Designing a minibinder against leucine-responsive regulatory protein

The target is the leucine-responsive regulatory protein from Actinomycetota.

Target sequence: MVPKTQLSRPLDDTDRRIIALLRENAKRTFAQIGEQVALSATAVKRRVDRLERDGVITGYTAIVEPSLISPAVETVMEIYCADRTSPADMHASLHDVEEIVTAFTVSGDADALVRARVDSIDHLEKLVERLRRDPNIVRTRTMIVLSTIIDRTH

Starting binder sequence: SSLEEEVNLRAQKLGAALLASYRSLKRREGEVSPSMREFVVENAEDLAAAMDPPARRRYLARMERVIGQ

In silico complex, binder last:
Amino acid sequence: MVPKTQLSRPLDDTDRRIIALLRENAKRTFAQIGEQVALSATAVKRRVDRLERDGVITGYTAIVEPSLISPAVETVMEIYCADRTSPADMHASLHDVEEIVTAFTVSGDADALVRARVDSIDHLEKLVERLRRDPNIVRTRTMIVLSTIIDRTH
Amino acid sequence: SSLEEEVNLRAQKLGAALLASYRSLKRREGEVSPSMREFVVENAEDLAAAMDPPARRRYLARMERVIGQ
Repeated sequence: MVPKTQLSRPLDDTDRRIIALLRENAKRTFAQIGEQVALSATAVKRRVDRLERDGVITGYTAIVEPSLISPAVETVMEIYCADRTSPADMHASLHDVEEIVTAFTVSGDADALVRARVDSIDHLEKLVERLRRDPNIVRTRTMIVLSTIIDRTH
Repeated sequence: SSLEEEVNLRAQKLGAALLASYRSLKRREGEVSPSMREFVVENAEDLAAAMDPPARRRYLARMERVIGQ
């Protein structure tokens, strides 16, 4: 990926304000954004178009309540890796596991932390077995989410 | 409180599903691998700890009947 400093045009304060307003509510019209950043709707549109073209804004999505769509079990898993497992090796092990929502390498005892969503306890058991069969994974520890207190990752 | 009640009821629901899943797996495959049995036991105990005391006592007894021995 090319570093941001190699782009001909870095983000200015107005760009950042527009991004913040869209992250808060992407259904805001360009006119509504313009009222807040002192630009015409047309000027806002030109900036948003550029932000999309440049890959600063990568997409838009609906934020849904997953339990209303289907029953779901959410988990947090600690992953303990085999010796000499690199982040690239872990990516290769995890990238096609559709149940994984996010995965991080972390400081501390575990090597990675994974958030996953499955349809049922039966599905969770199959996921755990799949991960434990991966040669890069020597141990997992699973914690089942009982409730979500705050979620800002939409 | 509604949070405490939500956690208790959720733990009971998931705990029951975990024991049902274990029983189904054992019936289908005859044996449950040591690794998967350990997973089930660990999570069943964690879920039980999140239940109110009467539900926890009943669940642990059921867990022993289903998984124990």

Every structure and every change in binding described here is a computed prediction, and none has been measured.

Step 1 makes two substitutions in the binder, A to L at position 17 and M to L at position 36. A17, in helix 1, rests against the target's I121, and M36, in helix 2, lies along the target's E125 and E129. The result is a predicted loss. L17 still meets I121 and the binder's L3 picks up the target's I149, but L36 reaches only E125. Branched leucine may span the glutamates less well than flexible methionine, though either substitution could be responsible.

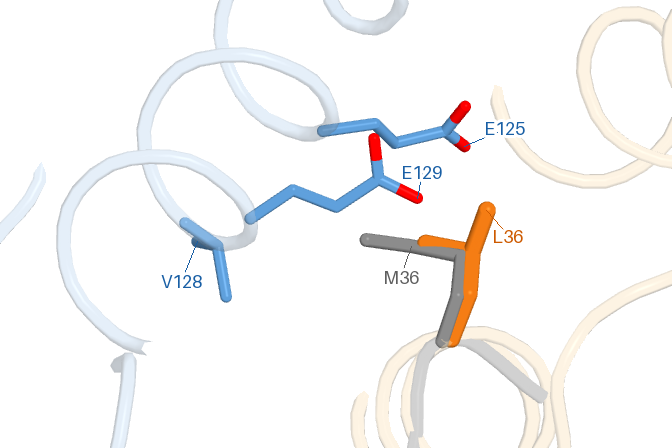
M to L at position 36 beside the target's E125, V128 and E129, with the old side chain gray, the new one orange and target residues blue. Throughout, dashed lines are the polar contacts of just the one model drawn; a bond that most other predictions lack is treated as absent in the text.

Step 2 returns to the starting design and changes L to N at position 18 and M to R at position 36. L18, in helix 1, touches the target's I121, while M36 covers its E125 and E129. This variant is a far poorer predicted binder. It cannot be placed reliably on the target, so its contacts are unknown. Losing two nonpolar side chains probably costs more than arginine could recover from the nearby glutamates.

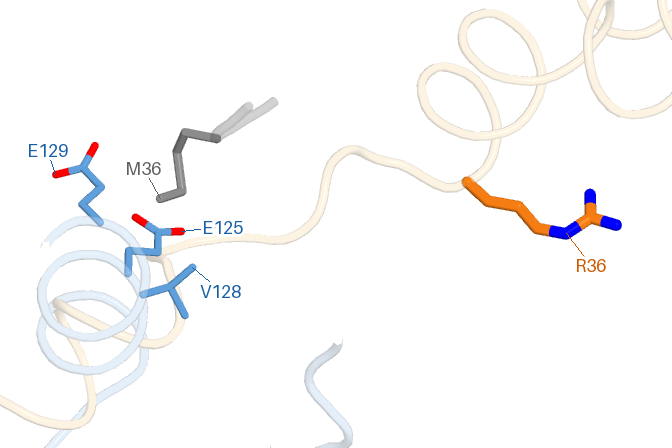
M to R at position 36, overlaid on the earlier design's pose, with the target's E125, V128 and E129.

Step 3 changes A to V at position 11, where the helix 1 alanine sits against the target's L146. A predicted loss follows. V11 keeps that contact and the binder's R10 gains a hydrogen bond to the L146 backbone, but the binder's L14 leaves the target's I121. The bulkier valine may nudge the helix enough to loosen the next turn.

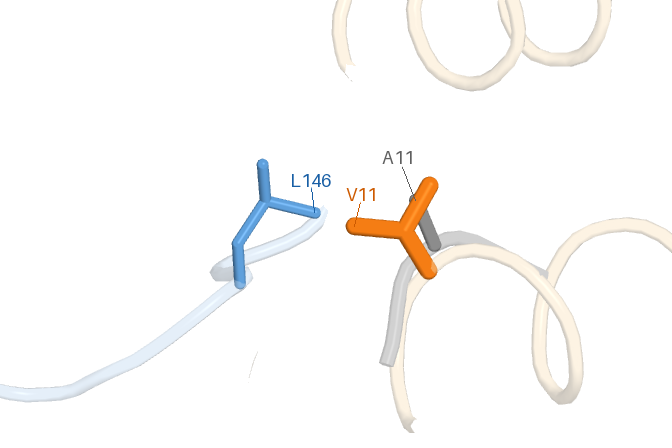
A to V at position 11 next to the target's L146.

Step 4 tries H in place of arginine, R to H at position 10. In helix 1, R10 lies against the target's L146 and hydrogen-bonds to the backbone of its A72. The variant is a poorer predicted binder. H10 still touches L146 and bonds to that residue's backbone instead. The shorter side chain may cover these target loops less well, even with a replacement hydrogen bond.

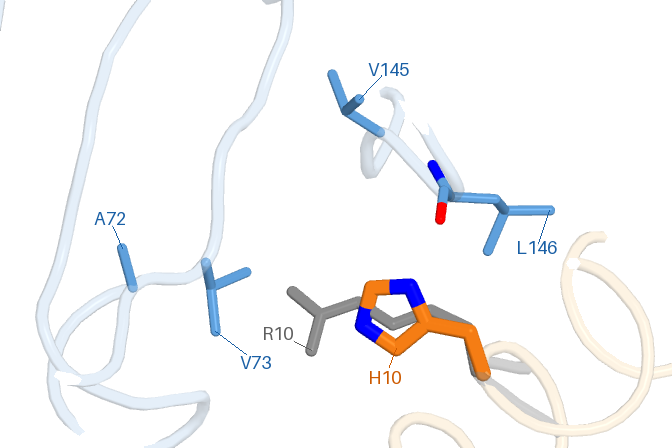
R to H at position 10 among the target's A72, V73, V145 and L146.

Step 5 substitutes L to Y at position 25, a helix 1 site that has no consistent contact with the target in the starting design. Predicted binding is about the same, and the substitution is not kept. Y25 reaches the target's E129, touching it and forming a hydrogen bond. Such a bond may add little because both partners must give up bonds to water to make it.

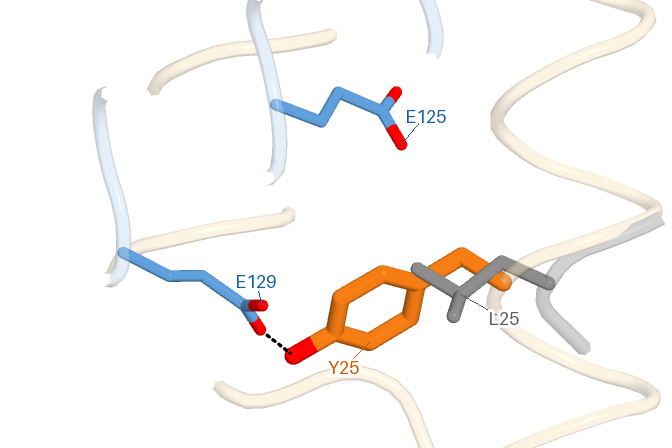
L to Y at position 25 with the target's E125 and E129.

Step 6 pairs S to H at position 21 with A to K at position 50. S21, in helix 1, hydrogen-bonds to the target's D122 and E125, and A50, in helix 2, only grazes its L146. Together they give a predicted loss. H21 keeps the bond to D122 and leans on the target's I121 and D122, but drops the bond to E125. K50 meets L146, and the binder's L3 and E6 reach the target's I149 and S147, respectively. Meanwhile, the binder's L14 and A17 come off I121, and its S35 loses a backbone hydrogen bond to the target's R132. The binder seems to trade central contacts for less useful peripheral ones, though neither substitution can be singled out.

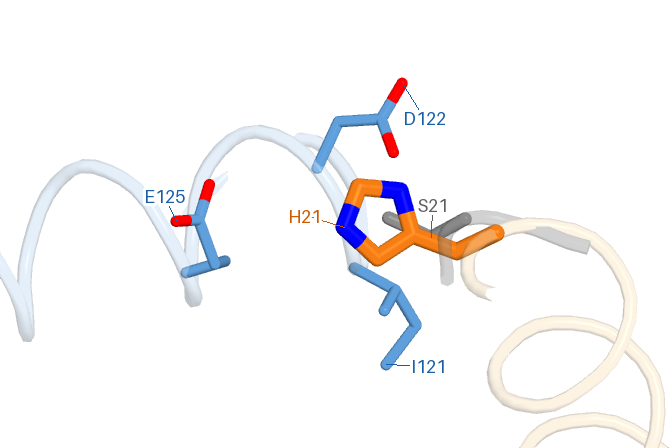
S to H at position 21 near the target's I121, D122 and E125.

Step 7 changes L to H at position 18, one of the binder residues gathered around the target's I121. This makes a poorer predicted binder. H18 still touches I121, but its helix neighbors L14 and A17 no longer do. A flat, polar ring probably fits an isoleucine less well than leucine does, unsettling the whole nonpolar cluster.

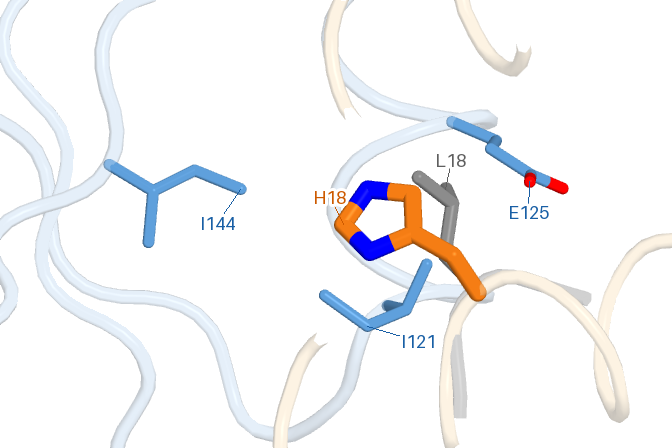
L to H at position 18 with the target's I121, E125 and I144.

Step 8 substitutes F to Q at position 39. From helix 2, the phenylalanine ring nestles among L124, E125 and V128 on a target helix and T142 on a target strand. The predicted loss is large. No dependable bound arrangement emerges, which suggests that this site needs a broad, mostly nonpolar surface that glutamine cannot supply.

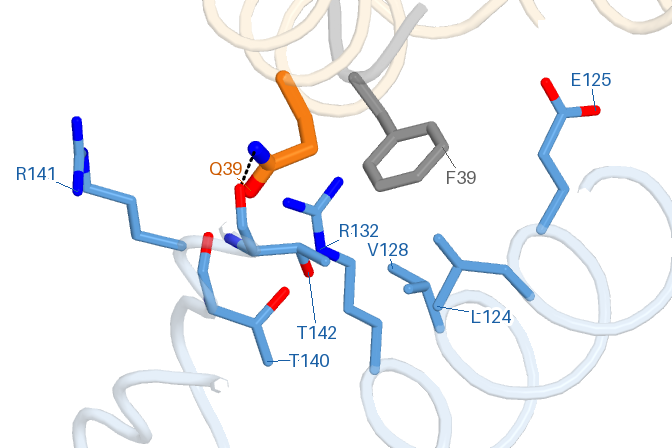
F to Q at position 39 amid the target's L124, E125, V128, R132 and T142.

Step 9 changes R to G at position 10, where arginine links the target's L146 and the backbone of its A72. The variant is a much poorer predicted binder, and its position on the target is uncertain. Glycine has no side chain to cover L146 and also tends to destabilize helices, so both effects may contribute.

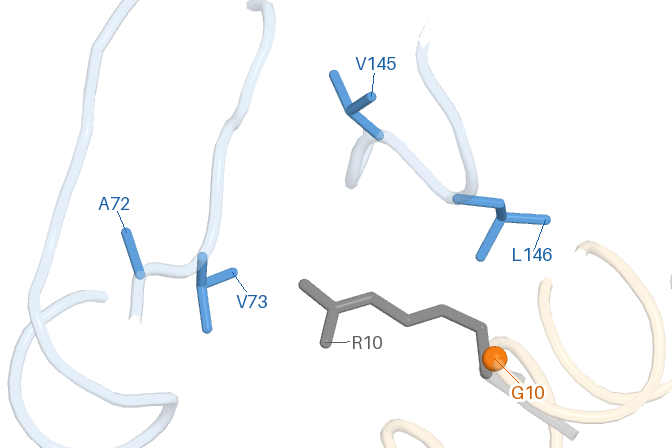
R to G at position 10 beside the target's A72, V73, V145 and L146.

Step 10, still from the starting design, combines K to E at position 13 with F to W at position 39. K13, in helix 1, makes no lasting target contact, while F39 sits among the target's L124, E125, V128 and T142. The pair brings a predicted gain and becomes the best design so far. W39 keeps the contacts of phenylalanine, extends to the target's R132 and hydrogen-bonds to T142. The binder's L14 also gains the target's V73. Tryptophan's larger ring system and its NH donor are the likelier explanation, since E13 stays clear of the target, but a contribution from the charge reversal cannot be excluded.

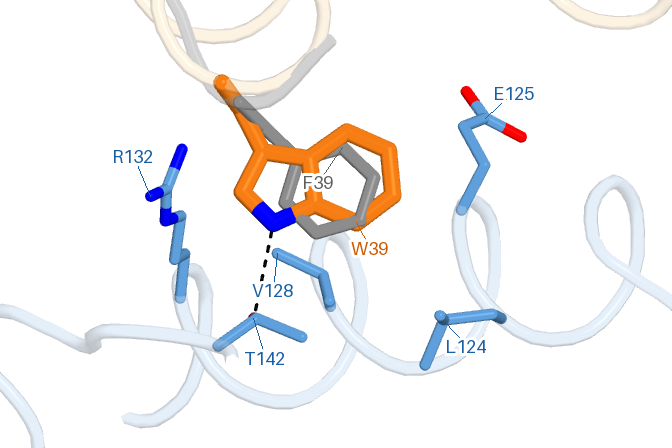
F to W at position 39 with the target's L124, E125, V128, R132 and T142.

Step 11 adds V to F at position 40, a helix 2 site where valine does not consistently reach the target. This is a better predicted binder, and F40 joins E13 and W39 in the best design so far. The new ring lies against the target's E125, while the binder's S21 gains contact with the target's I121 and the binder's M36 with the target's V128. Phenylalanine probably fills space that valine leaves open. Although glutamate has a charged tip, its carbon stem offers a surface for a nonpolar ring.

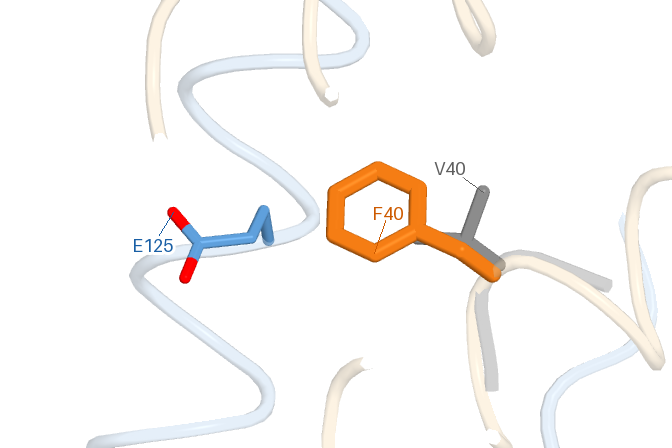
V to F at position 40 next to the target's E125.

Step 12 changes R to Y at position 10 and L to V at position 25. R10 holds its contacts with the target's A72 and L146, and L25 by now touches the target's E125. Predicted binding is essentially unchanged, so neither is carried forward. Y10 stays on L146 without the A72 hydrogen bond, and V25 stays on E125. The binder's S21 loses the target's I121, and a salt bridge from the binder's E42 to the target's R141 disappears. A large aromatic ring on L146 may offset these losses, and the A72 bond appears dispensable in this setting.

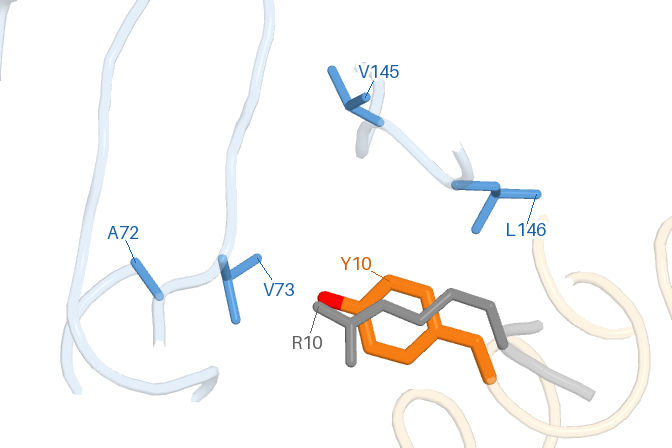
R to Y at position 10 among the target's A72, V73, V145 and L146.

Step 13 makes L to V at position 25 alone, shortening the side chain that rests on the target's E125. There is no appreciable predicted gain or loss, and leucine stays. V25 preserves the contact, so the exact shape here seems to matter little. This also suggests that tyrosine at position 10 is roughly neutral in the previous step.

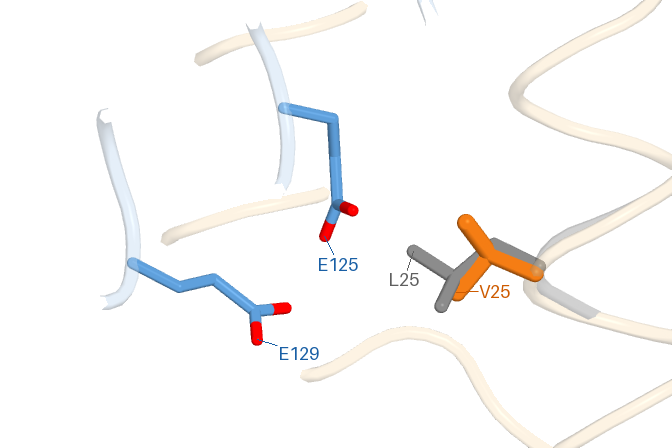
L to V at position 25 with the target's E125 and E129.

Step 14 substitutes P to A at position 54, in helix 3, where proline has no regular contact with the target. Predicted binding holds about level, and the substitution is set aside. A54 is also away from the interface, which probably explains the indifference.

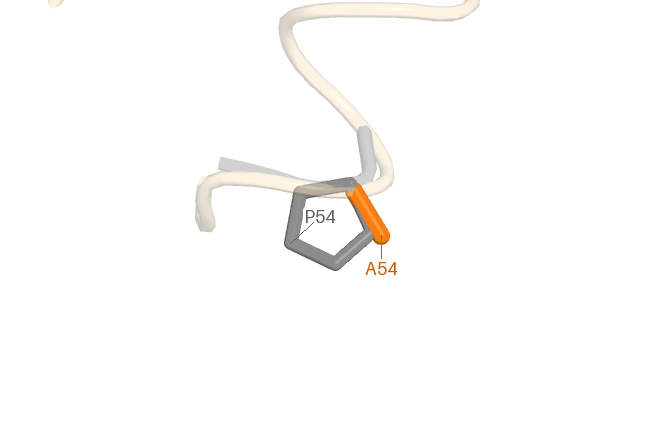
P to A at position 54, with no target residue near enough to draw.

Step 15 combines L to V at position 25 with E to Q at position 45. L25 touches the target's E125, whereas the binder's E45, in helix 2, has no stable partner on the target. The variant is a comparable predicted binder and is not adopted. V25 again keeps its contact and Q45 gains none, so the charge at position 45 appears to contribute little.

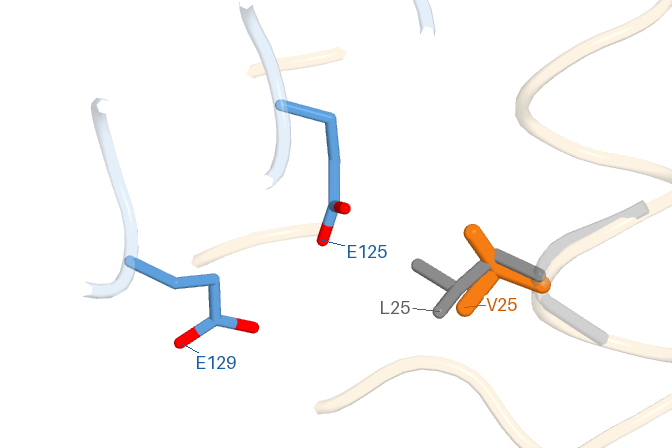
L to V at position 25 beside the target's E125 and E129.

Step 16 changes W to Y at position 39. Tryptophan contacts the target's L124, E125, V128, R132 and T142, with a hydrogen bond to T142. The outcome is a predicted loss. Y39 retains L124, V128 and T142 but gives up E125, R132 and the hydrogen bond. The binder's S21 also slips off the target's I121, and its M36 off E125. New contacts from the binder's S35 to R132 and from its N43 to the target's I144 do not make up the difference. Being aromatic is apparently only part of the requirement, with tryptophan's breadth and the placement of its donor suiting this site better than tyrosine's.

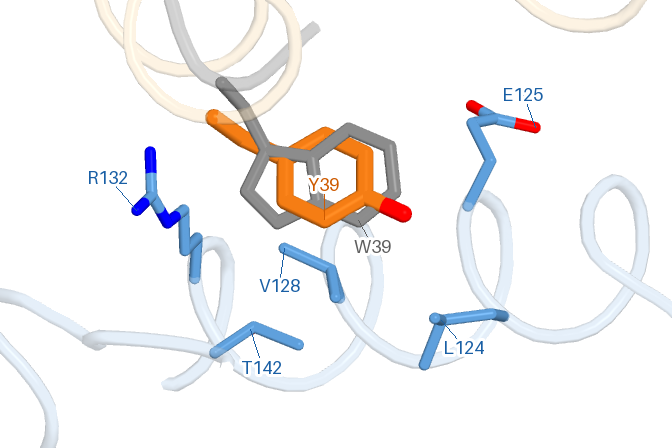
W to Y at position 39 amid the target's L124, E125, V128, R132 and T142.

Step 17 pairs S to D at position 21 with L to H at position 47. S21 touches the target's I121 and D122 and hydrogen-bonds to D122, while L47, in helix 2, just brushes the target's I144 and L146. A large predicted loss results, with no trustworthy placement of the binder. Aspartate would put a negative charge beside the target's D122 and E125, and histidine may disturb nonpolar packing around position 47. Either or both could account for the loss.

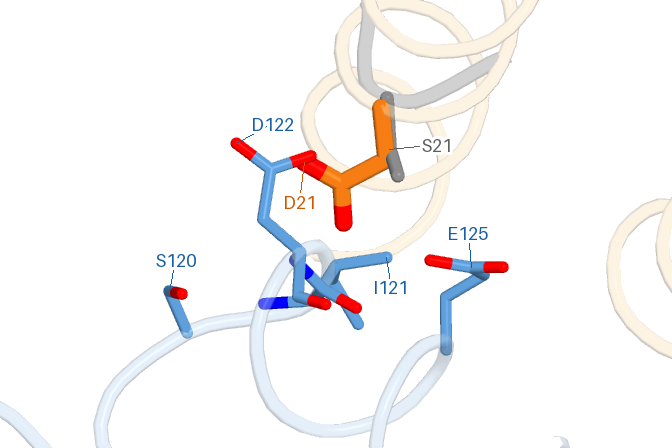
S to D at position 21, overlaid on the earlier design's pose, with the target's S120, I121, D122 and E125.

The best design overall is the one from step 11, carrying K to E at position 13, F to W at position 39 and V to F at position 40. It is a far better predicted binder than the start, and its interface is modelled with confidence.

Final binder sequence: SSLEEEVNLRAQELGAALLASYRSLKRREGEVSPSMREWFVENAEDLAAAMDPPARRRYLARMERVIGQ

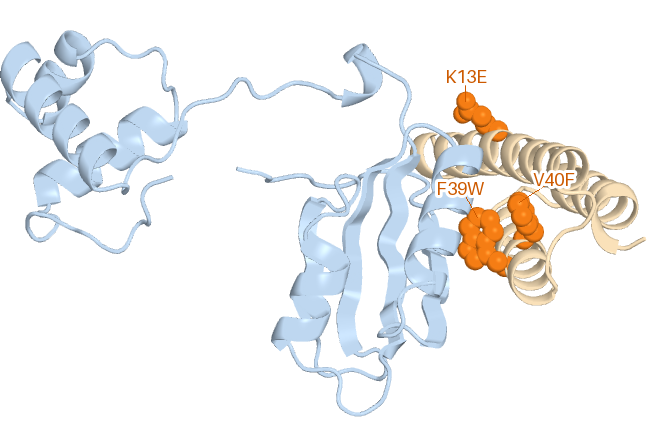
The whole final complex, with the target pale blue, the binder pale orange and the side chains that differ from the start as orange spheres.

The predictions favor a binder that covers the target's I121 to R132 stretch and the neighboring strands and loops with two helices. On helix 2, they favor tryptophan at position 39, set among the target's L124, E125, V128 and R132 and hydrogen-bonded to its T142, with phenylalanine at position 40 against E125. Methionine at position 36 is worth retaining, although its replacements are tested only in pairs. Around this core, the binder's S35 backbone bonds to R132, its E42 and D46 form salt bridges with the target's R141, and its R28 pairs with E125 from helix 1. These polar positions are not tested directly.

On helix 1, the predictions favor nonpolar L14, A17 and L18 around the target's I121, a small alanine at position 11, and a large side chain such as arginine or tyrosine at position 10 over the target's L146. Small, neutral serine appears to suit position 21 beside the target's D122, again judging from paired substitutions. The changes tried at binder positions 25, 45 and 54 make little predicted difference. The predictions disfavor glutamine or tyrosine at 39, glycine or histidine at 10, valine at 11, polar residues at 18 and probably a negative charge at 21. Above all, they favor preserving the nonpolar packing around the target's I121 and the binder's W39 over adding contacts at the edge.